Side-chain substitutions in a minibinder against a group IID secretory phospholipase A2

The site considered here mixes aromatic and aliphatic side chains with lysines and arginines, many of them on loops. A helical binder must cover this uneven, greasy surface without stranding charged groups away from water or a partner. The target is group IID secretory phospholipase A2 isoform X1 from Grammomys surdaster (possibly one domain of the full protein), and the binder has 91 residues. All structures and outcomes are computed, with predicted interfaces standing in for any assay.

Target sequence: MWAAAGWTLSESGGLRLLIGVTATQGGLLNLNKMVNHMTGKKAAFNYWPYGCHCGLGGKGQPKDATDWCCQKHDCCYAHLKTDGCRSLTDNYKYSISQGVIQCSDRGSWCERQLCACDKEVALCLKQNLDSFNKRLRYYWRPHCKGKTPTC

Starting binder sequence: GMTEEEIEEEMEEDNKRMFEYTKRAYKMLKKMFEEIKDKLPEETVEEIEEKMKRAERLRKEVEETGDVKDIQEMLEIILFLLMLVNDLKNQ

Here is the predicted structure of the unmutated complex.
Amino acid sequence: MWAAAGWTLSESGGLRLLIGVTATQGGLLNLNKMVNHMTGKKAAFNYWPYGCHCGLGGKGQPKDATDWCCQKHDCCYAHLKTDGCRSLTDNYKYSISQGVIQCSDRGSWCERQLCACDKEVALCLKQNLDSFNKRLRYYWRPHCKGKTPTC
Amino acid sequence: GMTEEEIEEEMEEDNKRMFEYTKRAYKMLKKMFEEIKDKLPEETVEEIEEKMKRAERLRKEVEETGDVKDIQEMLEIILFLLMLVNDLKNQ
Repeated sequence: MWAAAGWTLSESGGLRLLIGVTATQGGLLNLNKMVNHMTGKKAAFNYWPYGCHCGLGGKGQPKDATDWCCQKHDCCYAHLKTDGCRSLTDNYKYSISQGVIQCSDRGSWCERQLCACDKEVALCLKQNLDSFNKRLRYYWRPHCKGKTPTC
Repeated sequence: GMTEEEIEEEMEEDNKRMFEYTKRAYKMLKKMFEEIKDKLPEETVEEIEEKMKRAERLRKEVEETGDVKDIQEMLEIILFLLMLVNDLKNQ
């Protein structure tokens, strides 16, 4: 899922009118905002192109703890996809206060579960900021080797 | 911390890596888009192609100027389109 999710559209203008894809890509906007807030890093440039499991693609051995956070998030989304949830279109509500993420208990089951997946990765990324490795940004995914972990 | 010189060198290396990544991602986008293009509504194809043309113009400008803001815009466009095309492919 990280591999399928781009940042740029939510607030960069123009592309909100892109045909067939609704302006309700709120789940991706929520994930980006949540990660930005919790880590202090702009997700589009620090996490989407990171390692083997953050952003594009999801294969090979995760490179480090940050990459493992993303692999677990990919699994969370994959599980919800088999349950019929649409990560790009199911738009959940949440708030952040004093570093605590509160997912709304209102909304559909899928919205609540997607929020939980995103909360988990945002916290995981924050917890692993100490080992964040700038050199793993822009890692070229075909170079990802090793056994892809199972969910 | 880092000296100003060390910071500038790291930023320049980072910009080079970002641009190389972005160019590779564009090639992947083209391939994925061509695989599904004939299955998409004409309006959808035209919008995707328009954004791809903007990304190509930005690539040429980056090669002339090295402006990091152009690399960033190019990457944002390409990552969004990869997400969109991948989603459309899996419908």

In the starting model, the binder's first helix lies along target K134 to W140, and its third helix meets target F45, L28 and L88. Every substitution is in the binder, and residues not marked as the target's are the binder's. Each variant is built on, and compared with, the best design so far, called the template.

For L82A, predicted binding shows essentially no change. L82, on the third helix, only grazes target L56, and alanine does likewise. The leucine's extra carbons seem to contribute little, and the template stays as it is.

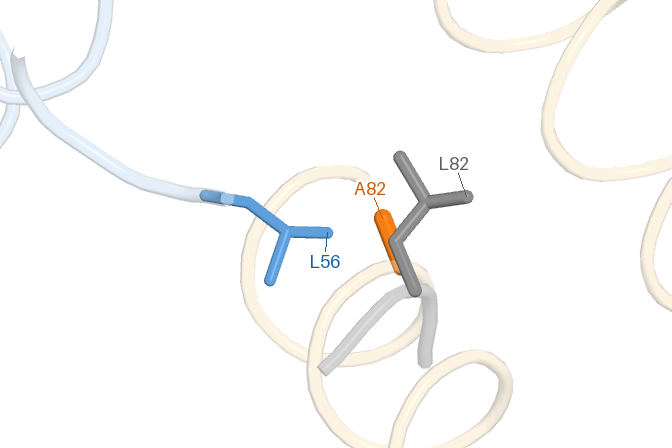
L82A beside target L56, with the old side chain in gray, the new one in orange and target residues in blue. In every panel, a dashed line is a polar contact in that particular model; the text goes by what most predictions agree on, which may be fewer bonds.

E10T and M18R together compromise predicted affinity. On the template's first helix, E10 forms a salt bridge with target K134 and M18 rests against target Y138. The variant cannot be placed reliably. Threonine lacks the charge for the bridge, and arginine brings a positive charge to a basic stretch of the target, so either could be responsible.

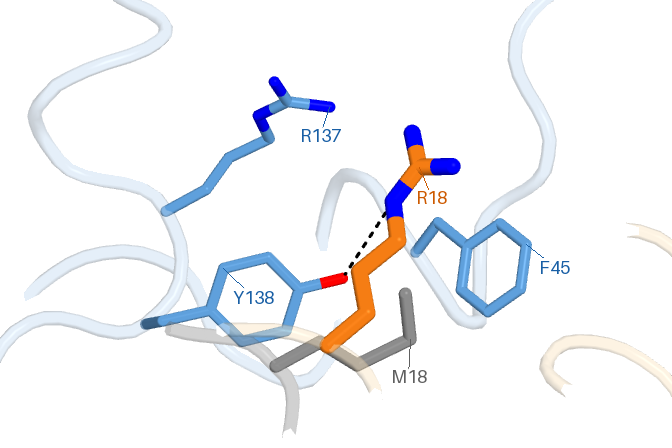
M18R with target F45, R137 and Y138.

Were the binder to take on L82N, the expected result would be about the same binding. The pose shifts, asparagine sits more closely against target L56 than leucine did, and M83 gains contact with target W48. These contacts bring no net benefit, and L82 is retained. Position 82 appears to tolerate both small and polar residues.

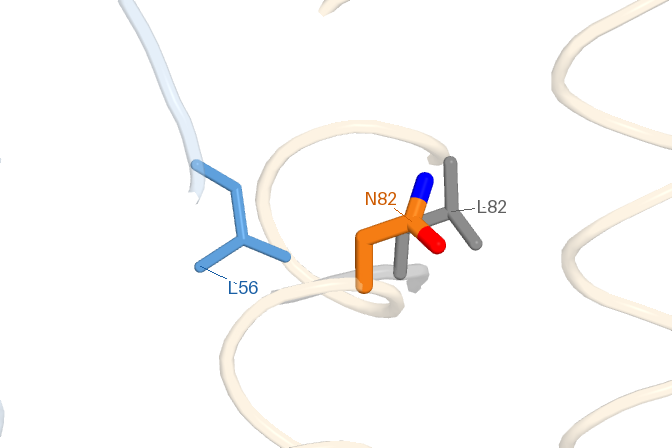
L82N next to target L56.

A25Y presumably makes the binder inferior to the template in binding. A25, on the first helix, just brushes target W140, and with tyrosine there the model finds no dependable binding mode. A rigid ring may be hard to accommodate beside the target's tryptophan in this pose.

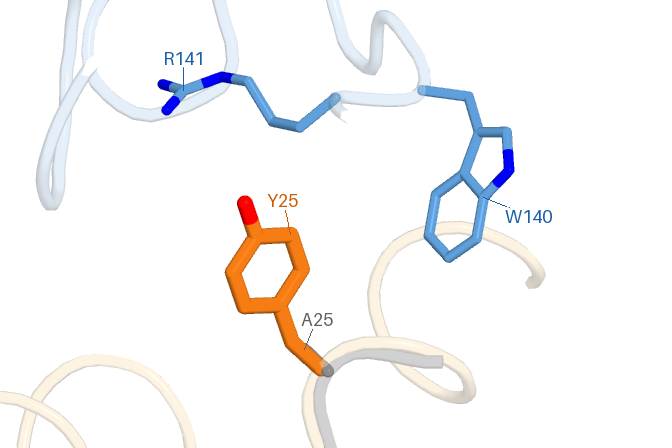
A25Y with target W140 and R141.

For L79E with M83G, predicted binding moves sharply downward. On the third helix, L79 lightly touches target A44 and W48, while M83 lies against target L28 and L88. The variant's placement is uncertain. Glutamate puts a charge beside nonpolar groups, and glycine removes a side chain and tends to loosen a helix. Both are plausible costs, but they are not separated here.

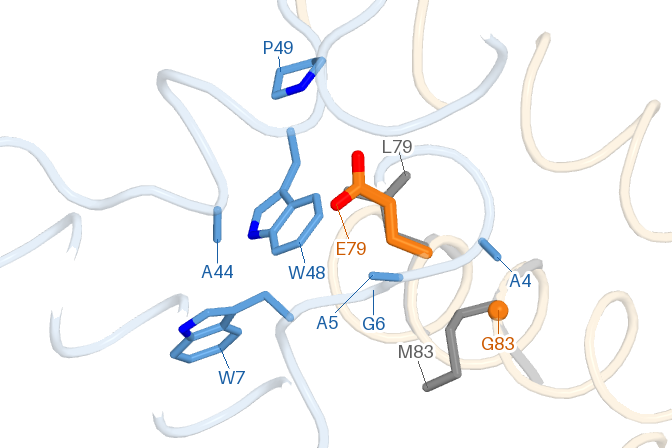
M83G and L79E laid onto the earlier design's pose, with target residues including A44, W48 and P49.

The combination of Y21F, K51L and L84S lowers predicted affinity. Y21, on the first helix, nestles among target P49, Y138 and W140. L84, on the third, meets target V21, and K51, on the second, has no lasting partner. No convincing complex emerges for the variant. Losing the tyrosine hydroxyl or the greasy leucine could matter, though no single substitution can be blamed.

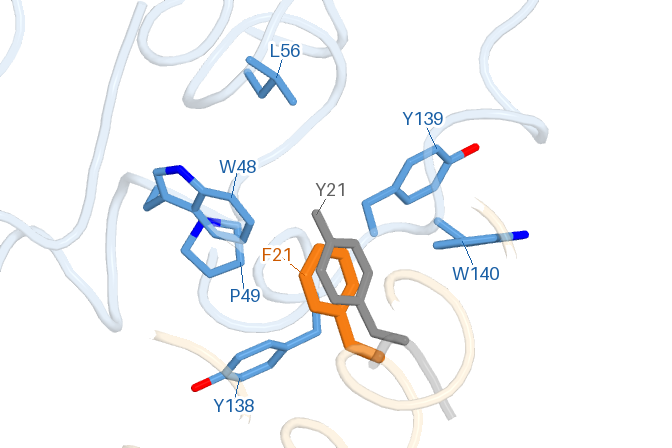
Y21F among target W48, P49, L56 and Y138 to W140.

With L75R, the expected result is a large loss of binding. L75, on the third helix, lies against the ring of target F45, and the arginine variant has no well-defined pose. Because this substitution stands alone, the position itself clearly matters to the prediction. A long, charged side chain probably cannot replace the nonpolar contact that leucine supplies.

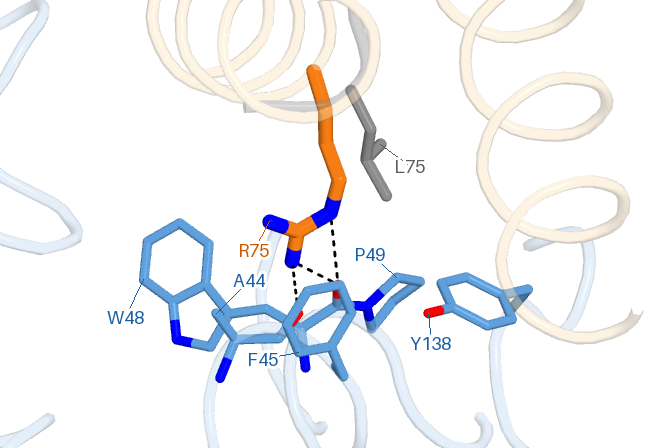
L75R with target A44, F45, W48, P49 and Y138.

M83R is predicted to make the binder superior to the template. Methionine contacts target L28 and L88, whereas arginine, in a shifted pose, keeps only L28. Its aliphatic stem may serve as methionine did while its charged tip finds more polar surroundings, but the contacts do not establish the reason for the gain. This variant becomes the template.

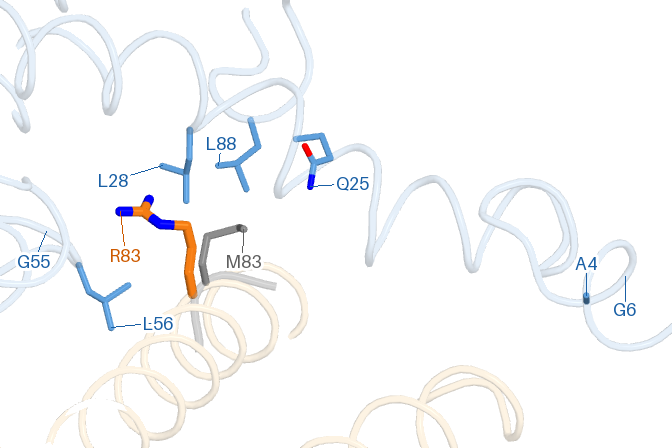
M83R with target residues including Q25, L28, G55, L56 and L88.

For F80L, the direction of predicted binding is downward. In the current template, F80 on the third helix rests on target T24, while leucine makes only glancing contact with target L28. The smaller side chain apparently fails to cover the surface that the ring reaches, and phenylalanine stays.

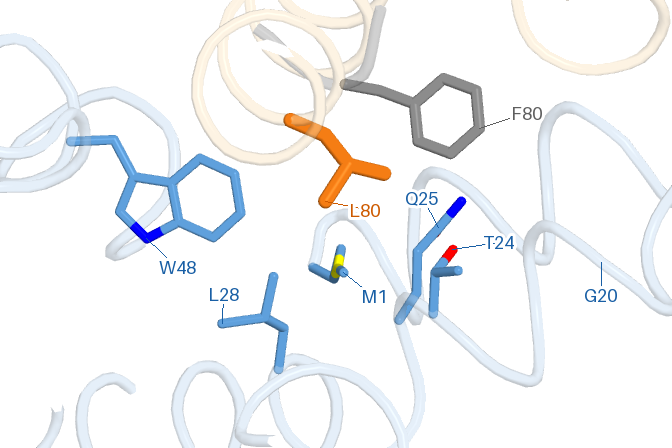
F80L with target residues including T24, Q25, L28 and W48.

E10D, E43N and E47L together leave predicted affinity roughly intact. Aspartate keeps the salt bridge from position 10 to target K134. On the second helix, position 43 loses a faint contact with target R16, while L47 reaches target I19 in a shifted pose, where E47 had no steady partner. The effects may be small or may cancel, and none of these substitutions is carried forward.

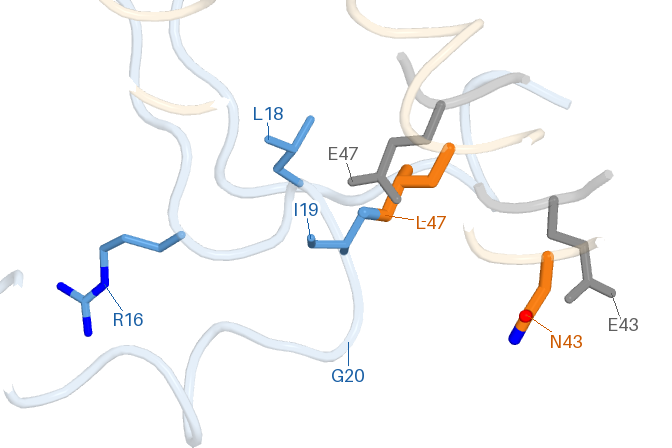
E47L and E43N near target R16, L18, I19 and G20.

Were the binder to acquire R24W, A25R and L81G, the modelled result would be improved binding. R24 contacts target W140, and tryptophan extends that contact to target R141 and P142. R25 trades alanine's slight touch on target W140 for a place near the like charge of target R141, and position 81 has no steady target contact before or after. The pose shifts, and both Y21 and M28 lose target W140. The broad indole is a plausible source of the gain, but it is not tested alone. All three substitutions enter the template.

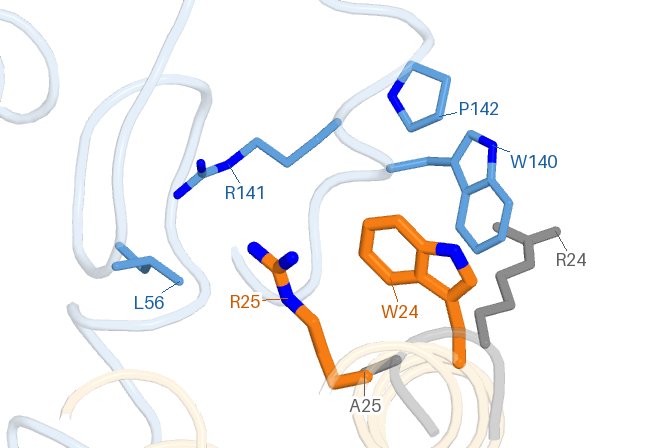
R24W and A25R with target L56, W140, R141 and P142.

D14N, Y21W and L79R presumably leave the binder far inferior to the template in binding. D14 forms a salt bridge with target R137, Y21 sits against target P49 and Y138, and L79 skims target A44, W48 and P49. The variant cannot be positioned with confidence. It neutralizes an acid, enlarges a ring and sets a charge beside nonpolar groups, any of which might disrupt the interface.

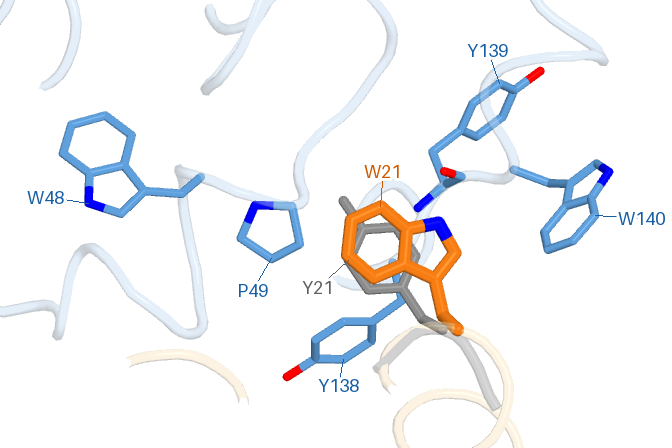
Y21W laid onto the earlier design's pose, with target W48, P49 and Y138 to W140.

For F80L, now made on the updated template, predicted binding again falls. Here phenylalanine contacts target Q25 and L28, and leucine retains only L28. The same result in two backgrounds suggests that position 80 benefits from the ring's greater reach.

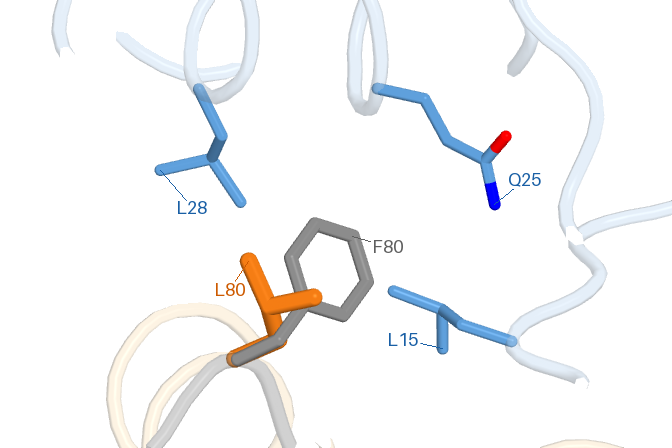
F80L with target L15, Q25 and L28.

Y21V, E76F and R83Q together severely compromise predicted affinity. In the template, Y21 meets target P49 and Y138, and E76 on the third helix lies against target F45. R83 contacts target L28 and also hydrogen-bonds to the backbone of target G55, which offers a possible explanation for the earlier benefit of arginine. The variant has no trustworthy pose, and with three interface residues replaced, the loss cannot be apportioned.

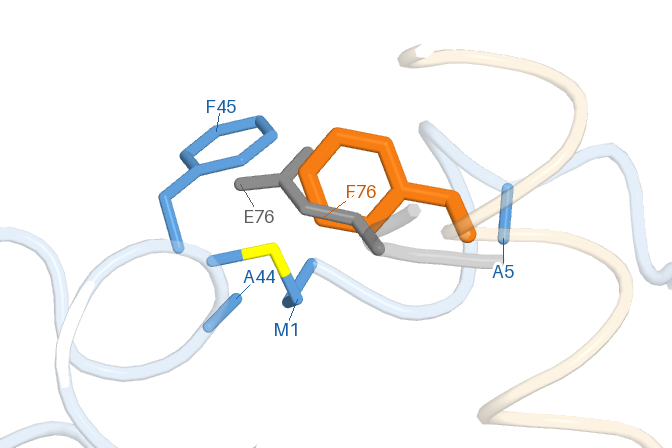
E76F with target M1, A5, A44 and F45.

With M18V and Y21F, the expected result is a much weaker interaction. M18 and Y21 both rest on target Y138, and Y21 also on target P49, but the variant's binding mode is unresolved. Valine is shorter than methionine and less suited to a helix, and phenylalanine lacks the hydroxyl. Every variant altering either position has fared worse, though always with other substitutions present.

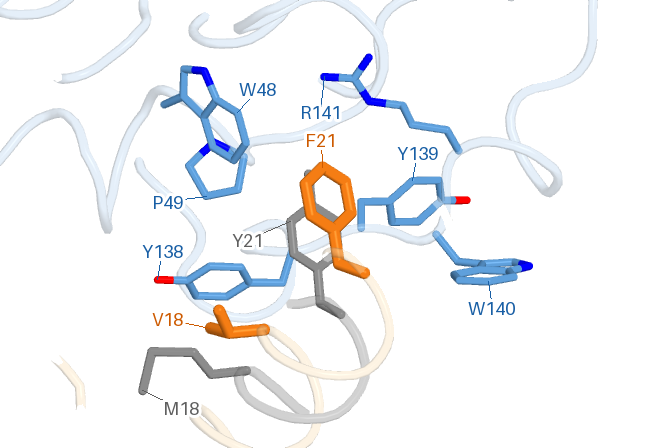
Y21F and M18V with target W48, P49 and Y138 to R141.

I7K presumably makes the binder superior to the template in binding. Neither isoleucine nor lysine, near the start of the first helix, makes steady contact with the target, so the contacts do not explain the gain. Lysine may simply suit this acid-rich stretch of the binder. I7K joins the template.

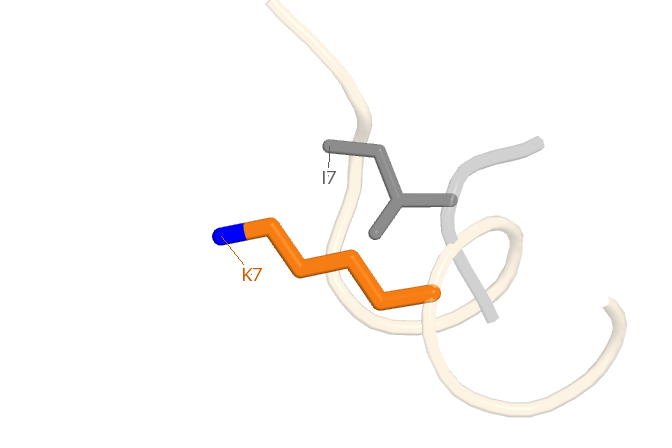
I7K, with no target residue close enough to be drawn.

For D14E with E20A, predicted binding moves upward. Glutamate preserves the salt bridge from position 14 to target R137, and position 20 has no steady target contact as either residue. Elsewhere, R25 gains a hydrogen bond to the backbone of target L56, and L75 gains contact with target Y138. The longer acid may let the helix settle differently, and alanine favors helices, but their contributions are not separated. Both are adopted.

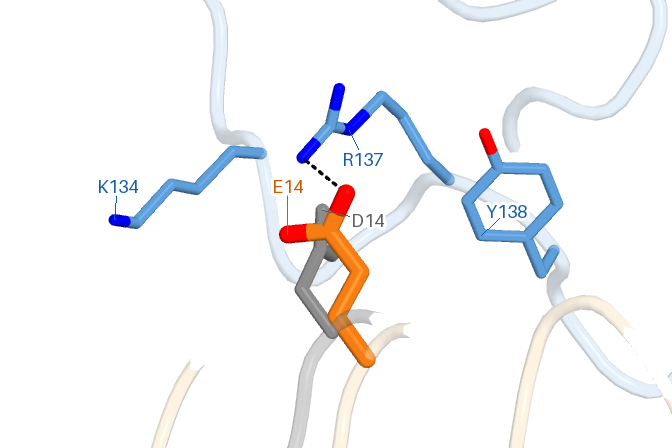
D14E with target K134, R137 and Y138.

Q72E and I77M together greatly reduce predicted affinity. On the third helix, position 72 contacts target F45 as either glutamine or glutamate. I77 lies against target W7 and has a backbone hydrogen bond to it. Methionine keeps the bond, but rests instead on target A5, with which it forms a backbone-to-backbone hydrogen bond. R25 also loses its bond to target L56. These losses, or a new charge beside the target's phenyl ring, may contribute, although the contacts do not readily explain so large a drop. The template is unchanged.

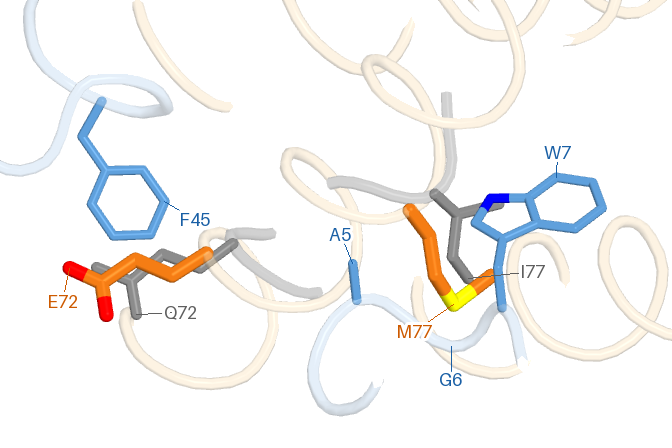
I77M and Q72E with target A5, G6, W7 and F45.

The best design overall carries I7K, D14E, E20A, R24W, A25R, L81G and M83R. Its interface is modelled with confidence, and it is predicted to bind far better than the starting design.

Final binder sequence: GMTEEEKEEEMEEENKRMFAYTKWRYKMLKKMFEEIKDKLPEETVEEIEEKMKRAERLRKEVEETGDVKDIQEMLEIILFGLRLVNDLKNQ

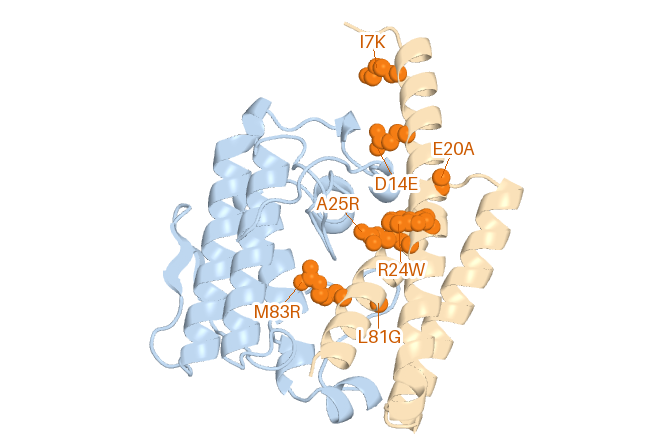
The final complex, with the target in pale blue, the binder in pale orange and side chains that differ from the start as orange spheres.

Against this target, the predictions favor a first helix that supplies both acids and broad nonpolar surfaces. In the final model, E10 pairs with target K134 and R135, and E14 with target R137. Glutamate and aspartate can each form a bridge from either position. M18 and Y21 cover target Y138, W24 spans target W140 to P142, and R25 reaches the backbone of target L56 despite the nearby positive charge. The support for these residues comes from combined substitutions, so their individual importance remains uncertain.

The firmest evidence at the interface concerns the third helix, where single substitutions isolate the effects. The predictions favor leucine at position 75 against target F45, arginine at 83 beside target L28, and phenylalanine at 80, which finally sits among target W2, W7, L9 and L28. Position 82 is permissive, and lysine at 7 helps without any steady contact.

The predictions disfavor arginine at 75, leucine at 80 and, in the starting background, tyrosine at 25. With less certainty, they also argue against placing a charge at 79, neutralizing the acids at 10 and 14, replacing M18 or Y21, and combining Q72E with I77M.